The target is ribonuclease J 2 from an Erysipelothrix species.

Target sequence: MIDGNDNSDISSFVLKDREVLSKDGAIIVGIIINFNTKEVIGGPDVQSRGLIYLKDADYIVKEVGNILEETIKEAVNEKRFENMAVRMEAKERITRYLLKETGKRPMILPTIVEVNIND

Starting minibinder: SNYSPEIVRLLFEAQARILARYIARQPPGEEIDVNIHVGGRRYRSRERGGRPPEEVLEALRRVVANN

The predicted pose of the binder on its target:
Amino acid sequence: MIDGNDNSDISSFVLKDREVLSKDGAIIVGIIINFNTKEVIGGPDVQSRGLIYLKDADYIVKEVGNILEETIKEAVNEKRFENMAVRMEAKERITRYLLKETGKRPMILPTIVEVNIND
Amino acid sequence: SNYSPEIVRLLFEAQARILARYIARQPPGEEIDVNIHVGGRRYRSRERGGRPPEEVLEALRRVVANN
């Protein structure tokens, strides 16, 4: 047996993290909104990590950003904006989009930064 | 949420980078109150506009390190 029990405990933990990230990678998508009005004032910004290759990356990256932006705008228009709830909804929508368009299931990490600027 | 430390770092860095670029474009001296959501926590900071993005990014890193 290779030195696997000590390596296995640490390696097993490390291999699970690497396996998740290397499977389809991760996509981080972010937007800045005005804290008071909830208007979008920055982004979308899309970053990827890991082994995610998208054939038409520009198109797909733009659509990922659009989905987050639309999810925010819909929640604001319906007077139901809550940061965590909107991020969870956007995560679900982006996951479904990417599965349909690419067959891949990357980890989706939406972020919504709220800033308070002078009135 | 129960993210690994690596994912928490990625989330923080992604938010900090977009925020740093936004703050750098604001008028010098403009005070901007920001909220960063990482790992189920909410960090608040006040930053001055017009500073180089690298300086703002480091300031935001200190907010997390001090909390």

All structures and effects described here come from computational prediction, not measurement, and real binding may differ.

## Mutant 1: position 33

The binder's D33 lies in a strand and forms a backbone hydrogen bond with the target's N116. Is changing D to E at position 33 worth synthesizing for tighter binding?

Probably not; predicted binding looks unchanged, and the starting design remains the baseline. E33 keeps the bond, which likely depends little on the side chain.

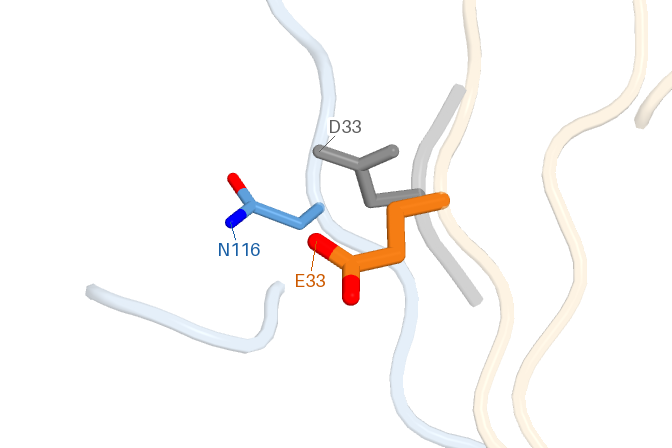
D to E at position 33 near N116, with the old side chain gray, the new one orange and target residues blue. The close-ups each come from a single predicted structure, whose polar contacts are dashed; a bond that most other predictions lack is treated as absent in the text.

## Mutant 2: position 18

In the binder's first helix, I18 rests against the target's G30, I31, I32 and D45. Is binding preserved, improved or reduced by I to L at position 18?

Improved, the model predicts, and this becomes the baseline. L18 still covers G30, I31 and I32, although it leaves D45 and the binder's A14 loses touch with target I28. The contacts do not explain the gain; leucine may simply suit a helix better than β-branched isoleucine.

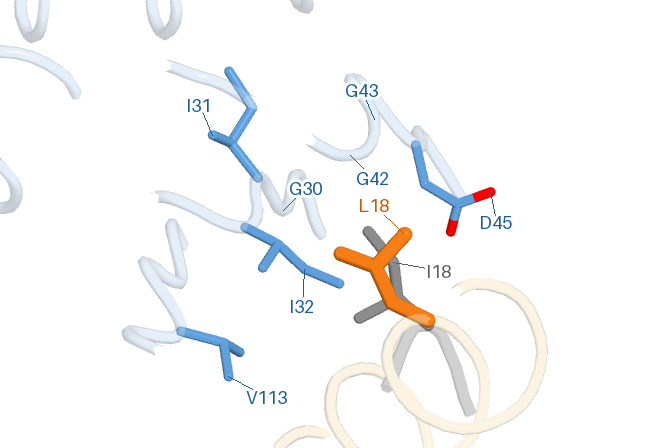
I to L at position 18, with target G30, I31, I32 and D45.

## Mutant 3: position 22

One helical turn along, Y22 lies across the target's hydrophobic I32, I41 and V115. Is Y to I at position 22 an upgrade or a downgrade?

A predicted downgrade. I22 keeps I32 and I41 but misses V115, and the binder shifts. Its A14 and Q15 find new hydrogen bonds, but L18 leaves target G30 and I31, and R21 loses its salt bridge to target D45. Isoleucine is probably too short to span this patch.

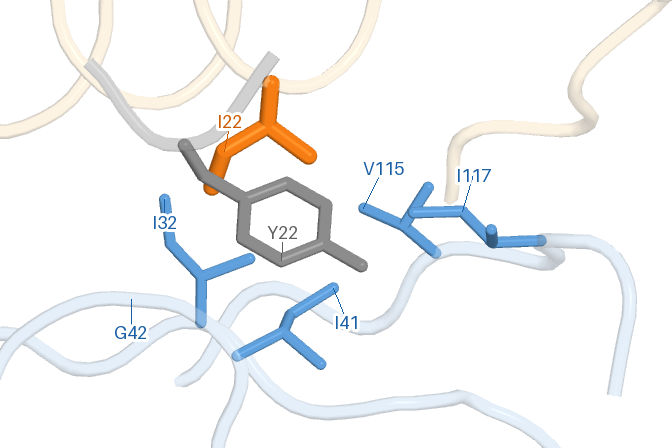
Y to I at position 22, with target I32, I41 and V115.

## Mutant 4: position 11

The binder's helical L11 touches the target's L109. Does L to M at position 11 merit synthesis for tighter binding?

Yes, likely: predicted binding improves, and the mutation joins L18 in the baseline. M11 reaches both L109 and T111, while A14 regains target I28 and L18 regains target D45. The longer, flexible side chain probably lets the helix settle more closely.

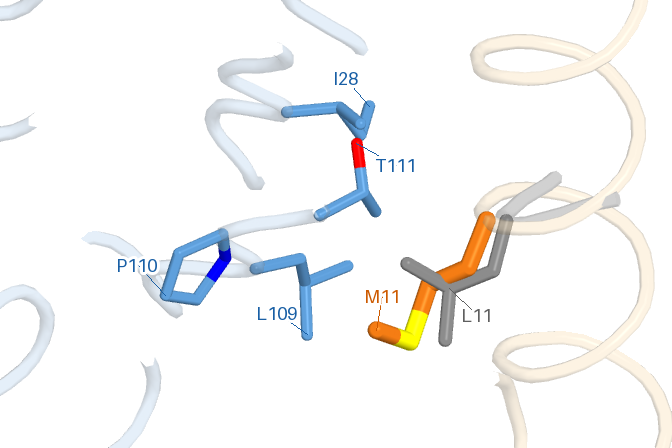
L to M at position 11, with target I28, L109 and T111.

## Mutant 5: position 10

Next door in the helix, L10 leans against the target's R49. Does L to A at position 10 preserve, improve or reduce binding?

It reduces predicted binding. A10 only grazes the target's I28 and R49. Arginine has a hydrocarbon stem as well as a charged tip, and alanine is likely too small to cover it.

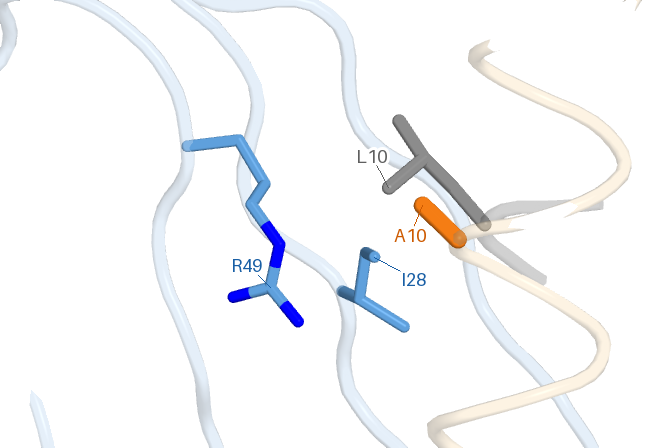
L to A at position 10, with target I28 and R49.

## Mutant 6: position 35

In the binder's strand, N35 touches the target's E114 and pairs with it backbone to backbone. Is N to E at position 35 a step up or down?

Neither; the model sees a sideways move, so N35 stays. E35 loses the close packing but keeps the backbone bond, which seems to matter more.

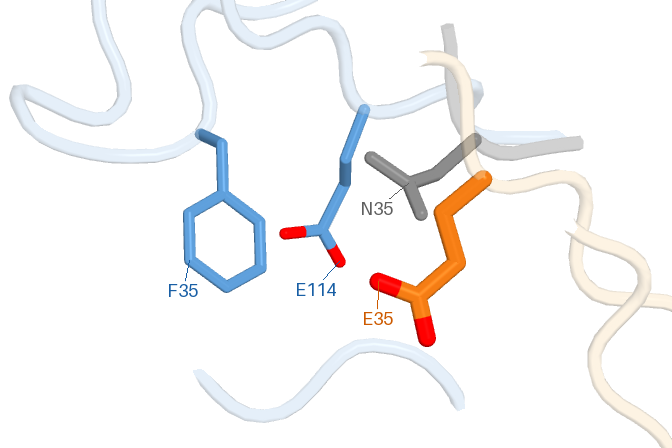
N to E at position 35, with target F35 and E114.

## Mutant 7: position 15

The binder's helical Q15 sits against the target's T111 and V113. Is Q to T at position 15 worth making for tighter binding?

Probably not; computed binding is about the same, and Q15 stays. T15 hydrogen-bonds to T111 and gives up V113, which the binder's I36 now touches. These changes may offset each other.

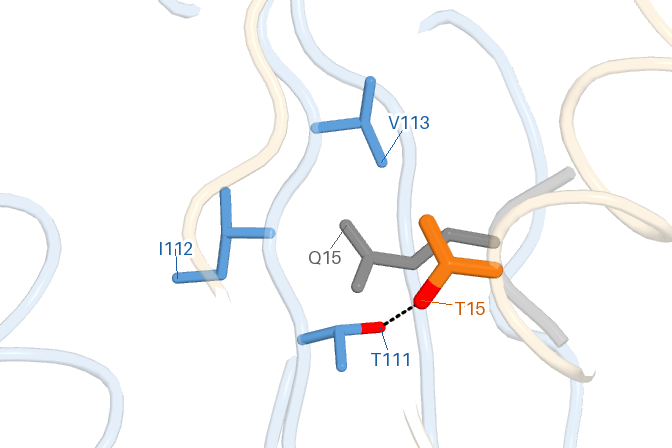
Q to T at position 15, with target T111, I112 and V113.

## Mutant 8: position 22

The baseline still has Y22 over the target's I32, I41 and V115. Is binding preserved, improved or reduced by Y to H at position 22?

Greatly reduced, according to the prediction. Like isoleucine, H22 keeps I32 and I41 but misses V115, and L18 also leaves target D45. A smaller, more polar ring is probably a poor cover for this hydrophobic surface.

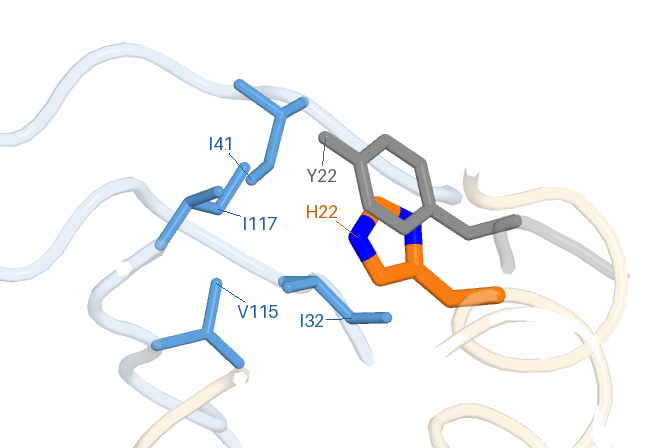
Y to H at position 22, with target I32, I41 and V115.

## Mutant 9: position 14

The small A14 in the binder's helix touches the target's I28. Is A to Q at position 14 an upgrade or a downgrade?

A large predicted downgrade. Q14 meets the target's I28 and V29 and hydrogen-bonds to D45, T111 and nearby backbone, while Y22 gains target I117. Yet target D45 loses both L18 and the R21 salt bridge. Glutamine likely crowds a tight space, and burying its amide costs water contacts that the new bonds may merely replace.

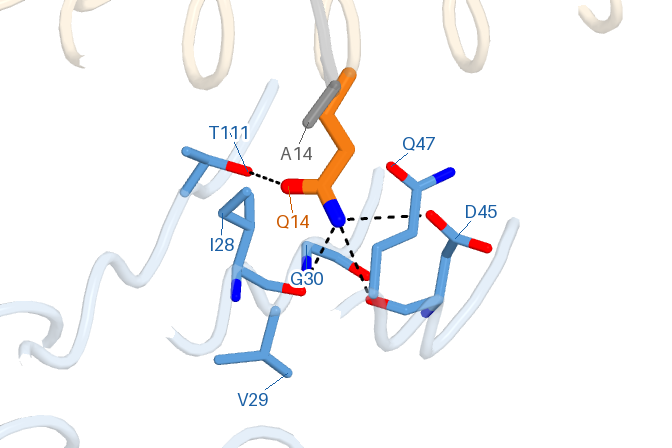
A to Q at position 14, with target I28, V29, G30, D45 and T111.

## Mutant 10: position 7

Early in the binder's helix, I7 contacts the target's M107 and L109. Would I to V at position 7 be worth synthesizing for tighter binding?

Probably not; binding is expected to stay level, so I7 remains. V7 reaches the same residues, suggesting that a slightly smaller hydrophobic side chain suffices.

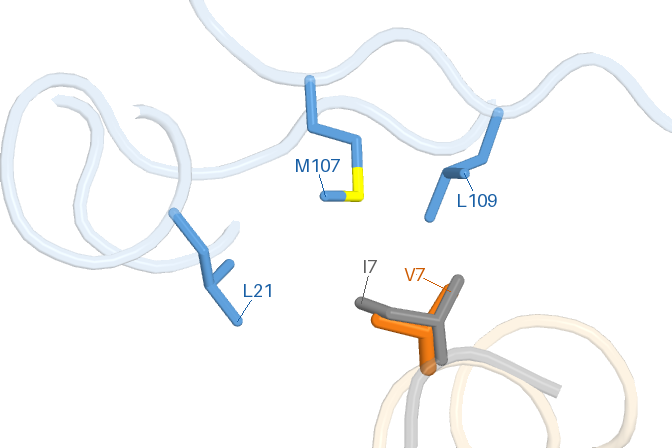
I to V at position 7, with target L21, M107 and L109.

## Mutant 11: position 18

The baseline's L18 nestles against the target's G30, I31, I32 and D45. Does L to Y at position 18 preserve, improve or reduce binding?

Predicted binding falls sharply. Y18 retains only D45. The R21 salt bridge breaks, I7 leaves target M107 and Y22 leaves target I32. The ring is probably too bulky and lifts the helix away.

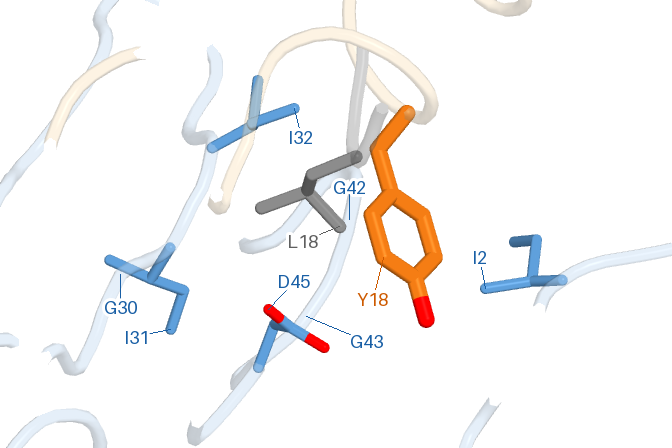
L to Y at position 18, with target G30, I31, I32 and D45.

## Mutant 12: position 18

Asparagine is close in size to L18, which covers the target's G30 to I32 and D45. Is L to N at position 18 an upgrade or a downgrade?

A large downgrade in the model. N18 hydrogen-bonds to D45 but abandons G30 to I32. Although I36 gains target V113, the R21 salt bridge disappears and Y22 leaves target I32. The site seems to need nonpolar character as well as a suitable size.

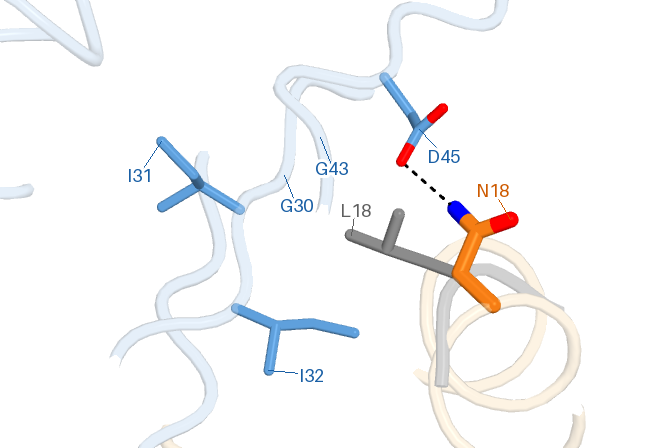
L to N at position 18, with target G30, I31, I32 and D45.

## Mutant 13: position 33

In the current baseline, D33 pairs with the backbone of target N116 and also hydrogen-bonds to N118. Is D to V at position 33 worth making for tighter binding?

Probably not; predicted binding hardly changes, and D33 stays. V33 drops the N118 bond but keeps the pairing, and the binder's N35 gains target F35. As with glutamate, the backbone appears to do the work.

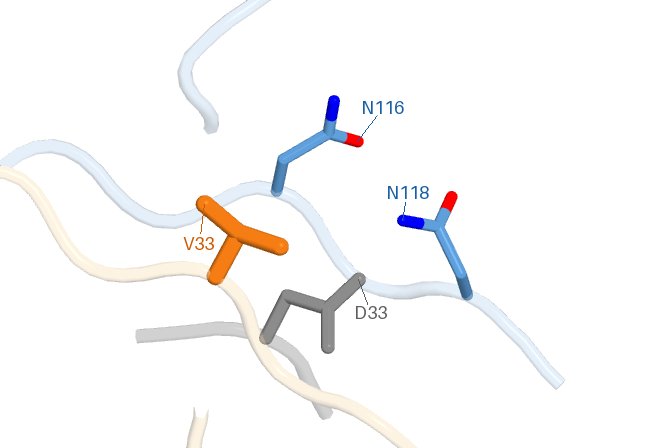
D to V at position 33, with target N116 and N118.

## Mutant 14: position 37

Farther along the binder's strand, H37 touches N83 in a target helix. Is binding preserved, improved or reduced by H to Q at position 37?

Preserved, by prediction, and the baseline is unchanged. Q37 only brushes the target's N83, R87 and E114, so the histidine contact probably contributes little.

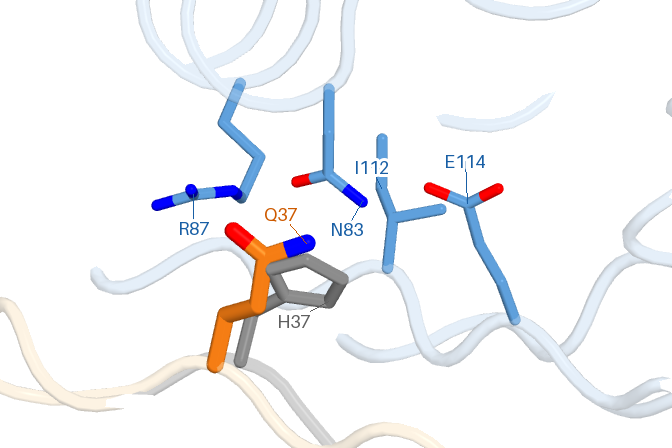
H to Q at position 37, with target N83, R87 and E114.

## Mutant 15: position 37

H37 therefore still rests against the target's N83. Is H to N at position 37 a step up or down?

Neither; computed binding is about level, and H37 stays. The shorter N37 makes no consistent contact with the target, further suggesting that this side chain is dispensable.

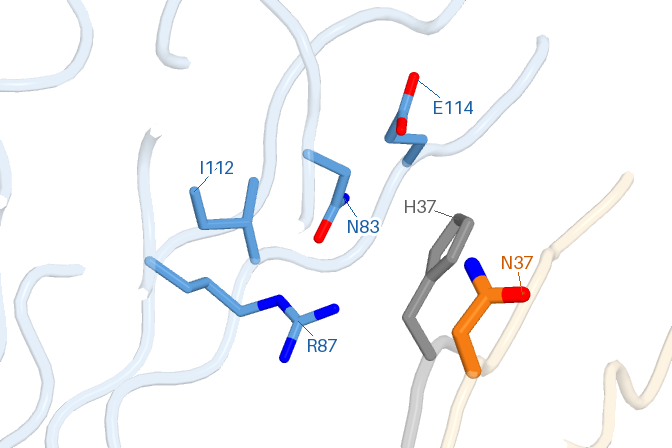
H to N at position 37, with target N83, R87 and E114.

## Mutant 16: position 10

The binder's L10 lies beside the target's positively charged R49. Does L to D at position 10 merit synthesis for tighter binding?

No, it is predicted to bind worse, even though D10 forms a salt bridge with R49. Together with the alanine mutant, this suggests that leucine's nonpolar bulk is worth more here than a charge pair.

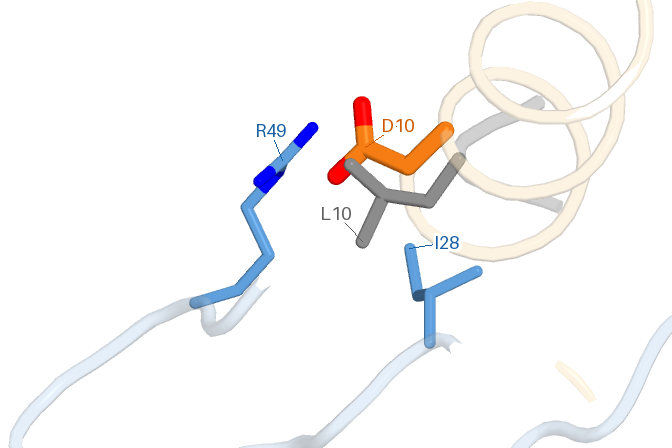
L to D at position 10, with target I28 and R49.

## Mutant 17: position 34

V34, in the binder's strand, contacts the target's V115. Does V to L at position 34 preserve, improve or reduce binding?

It reduces predicted binding. L34 still touches V115, so the contacts offer no clear explanation. The larger side chain may crowd the paired strands.

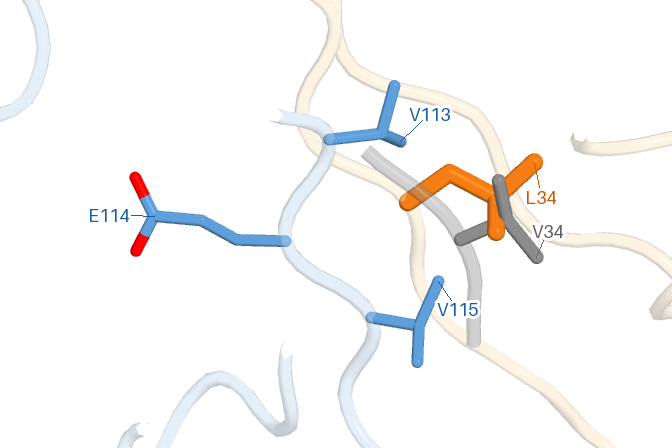
V to L at position 34, with target V113, E114 and V115.

## Mutant 18: position 34

The baseline keeps V34 against the target's V115. Is V to A at position 34 an upgrade or a downgrade?

A predicted upgrade, and it is carried forward. A34 itself only skims the target's E114 and V115, but I36 now meets target V113, and G39 forms a backbone hydrogen bond to target R87. Given leucine's result, less bulk here probably lets the strand lie closer.

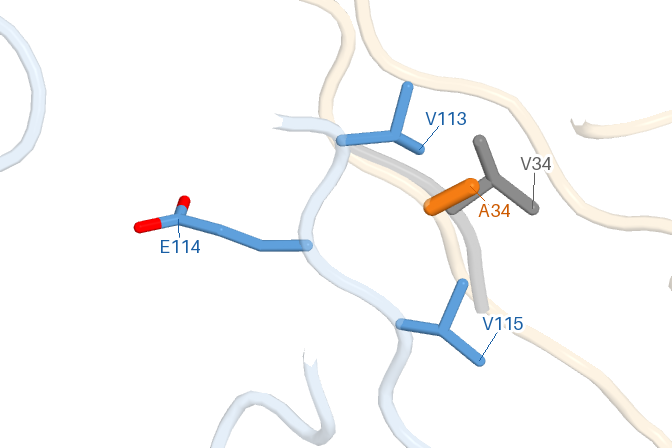
V to A at position 34, with target V113, E114 and V115.

## The resulting design

The best design combines I to L at position 18, L to M at position 11 and V to A at position 34. It is predicted to bind far better than the start, with a confidently modelled interface.

Final sequence: SNYSPEIVRLMFEAQARLLARYIARQPPGEEIDANIHVGGRRYRSRERGGRPPEEVLEALRRVVANN

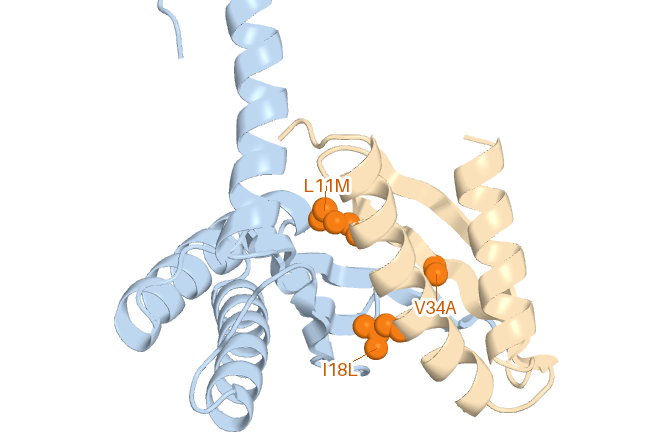
The final complex, with the target pale blue, the binder pale orange and the mutated side chains as orange spheres.

The predictions favor a binder helix that lays well-fitted, largely nonpolar side chains across the target's strands: leucine at 18 over G30 to I32, tyrosine at 22 spanning I32, I41 and V115, methionine at 11 reaching L109 and T111, and leucine at 10 against R49. Alanine suits position 14. The salt bridge from binder R21 to target D45 is lost in several mutants predicted to be weaker, though it is never tested alone.

Alongside the helix, they favor a strand paired through its backbone with the target's E114, N116 and N118, with a small side chain at binder position 34. Binder positions 7, 15, 33, 35 and 37 tolerate the replacements tried.

They disfavor added bulk at 14, 18 and 34, smaller side chains at 10 and 22, and polar replacements at 10, 14, 18 and 22, even when these bring a new hydrogen bond or salt bridge.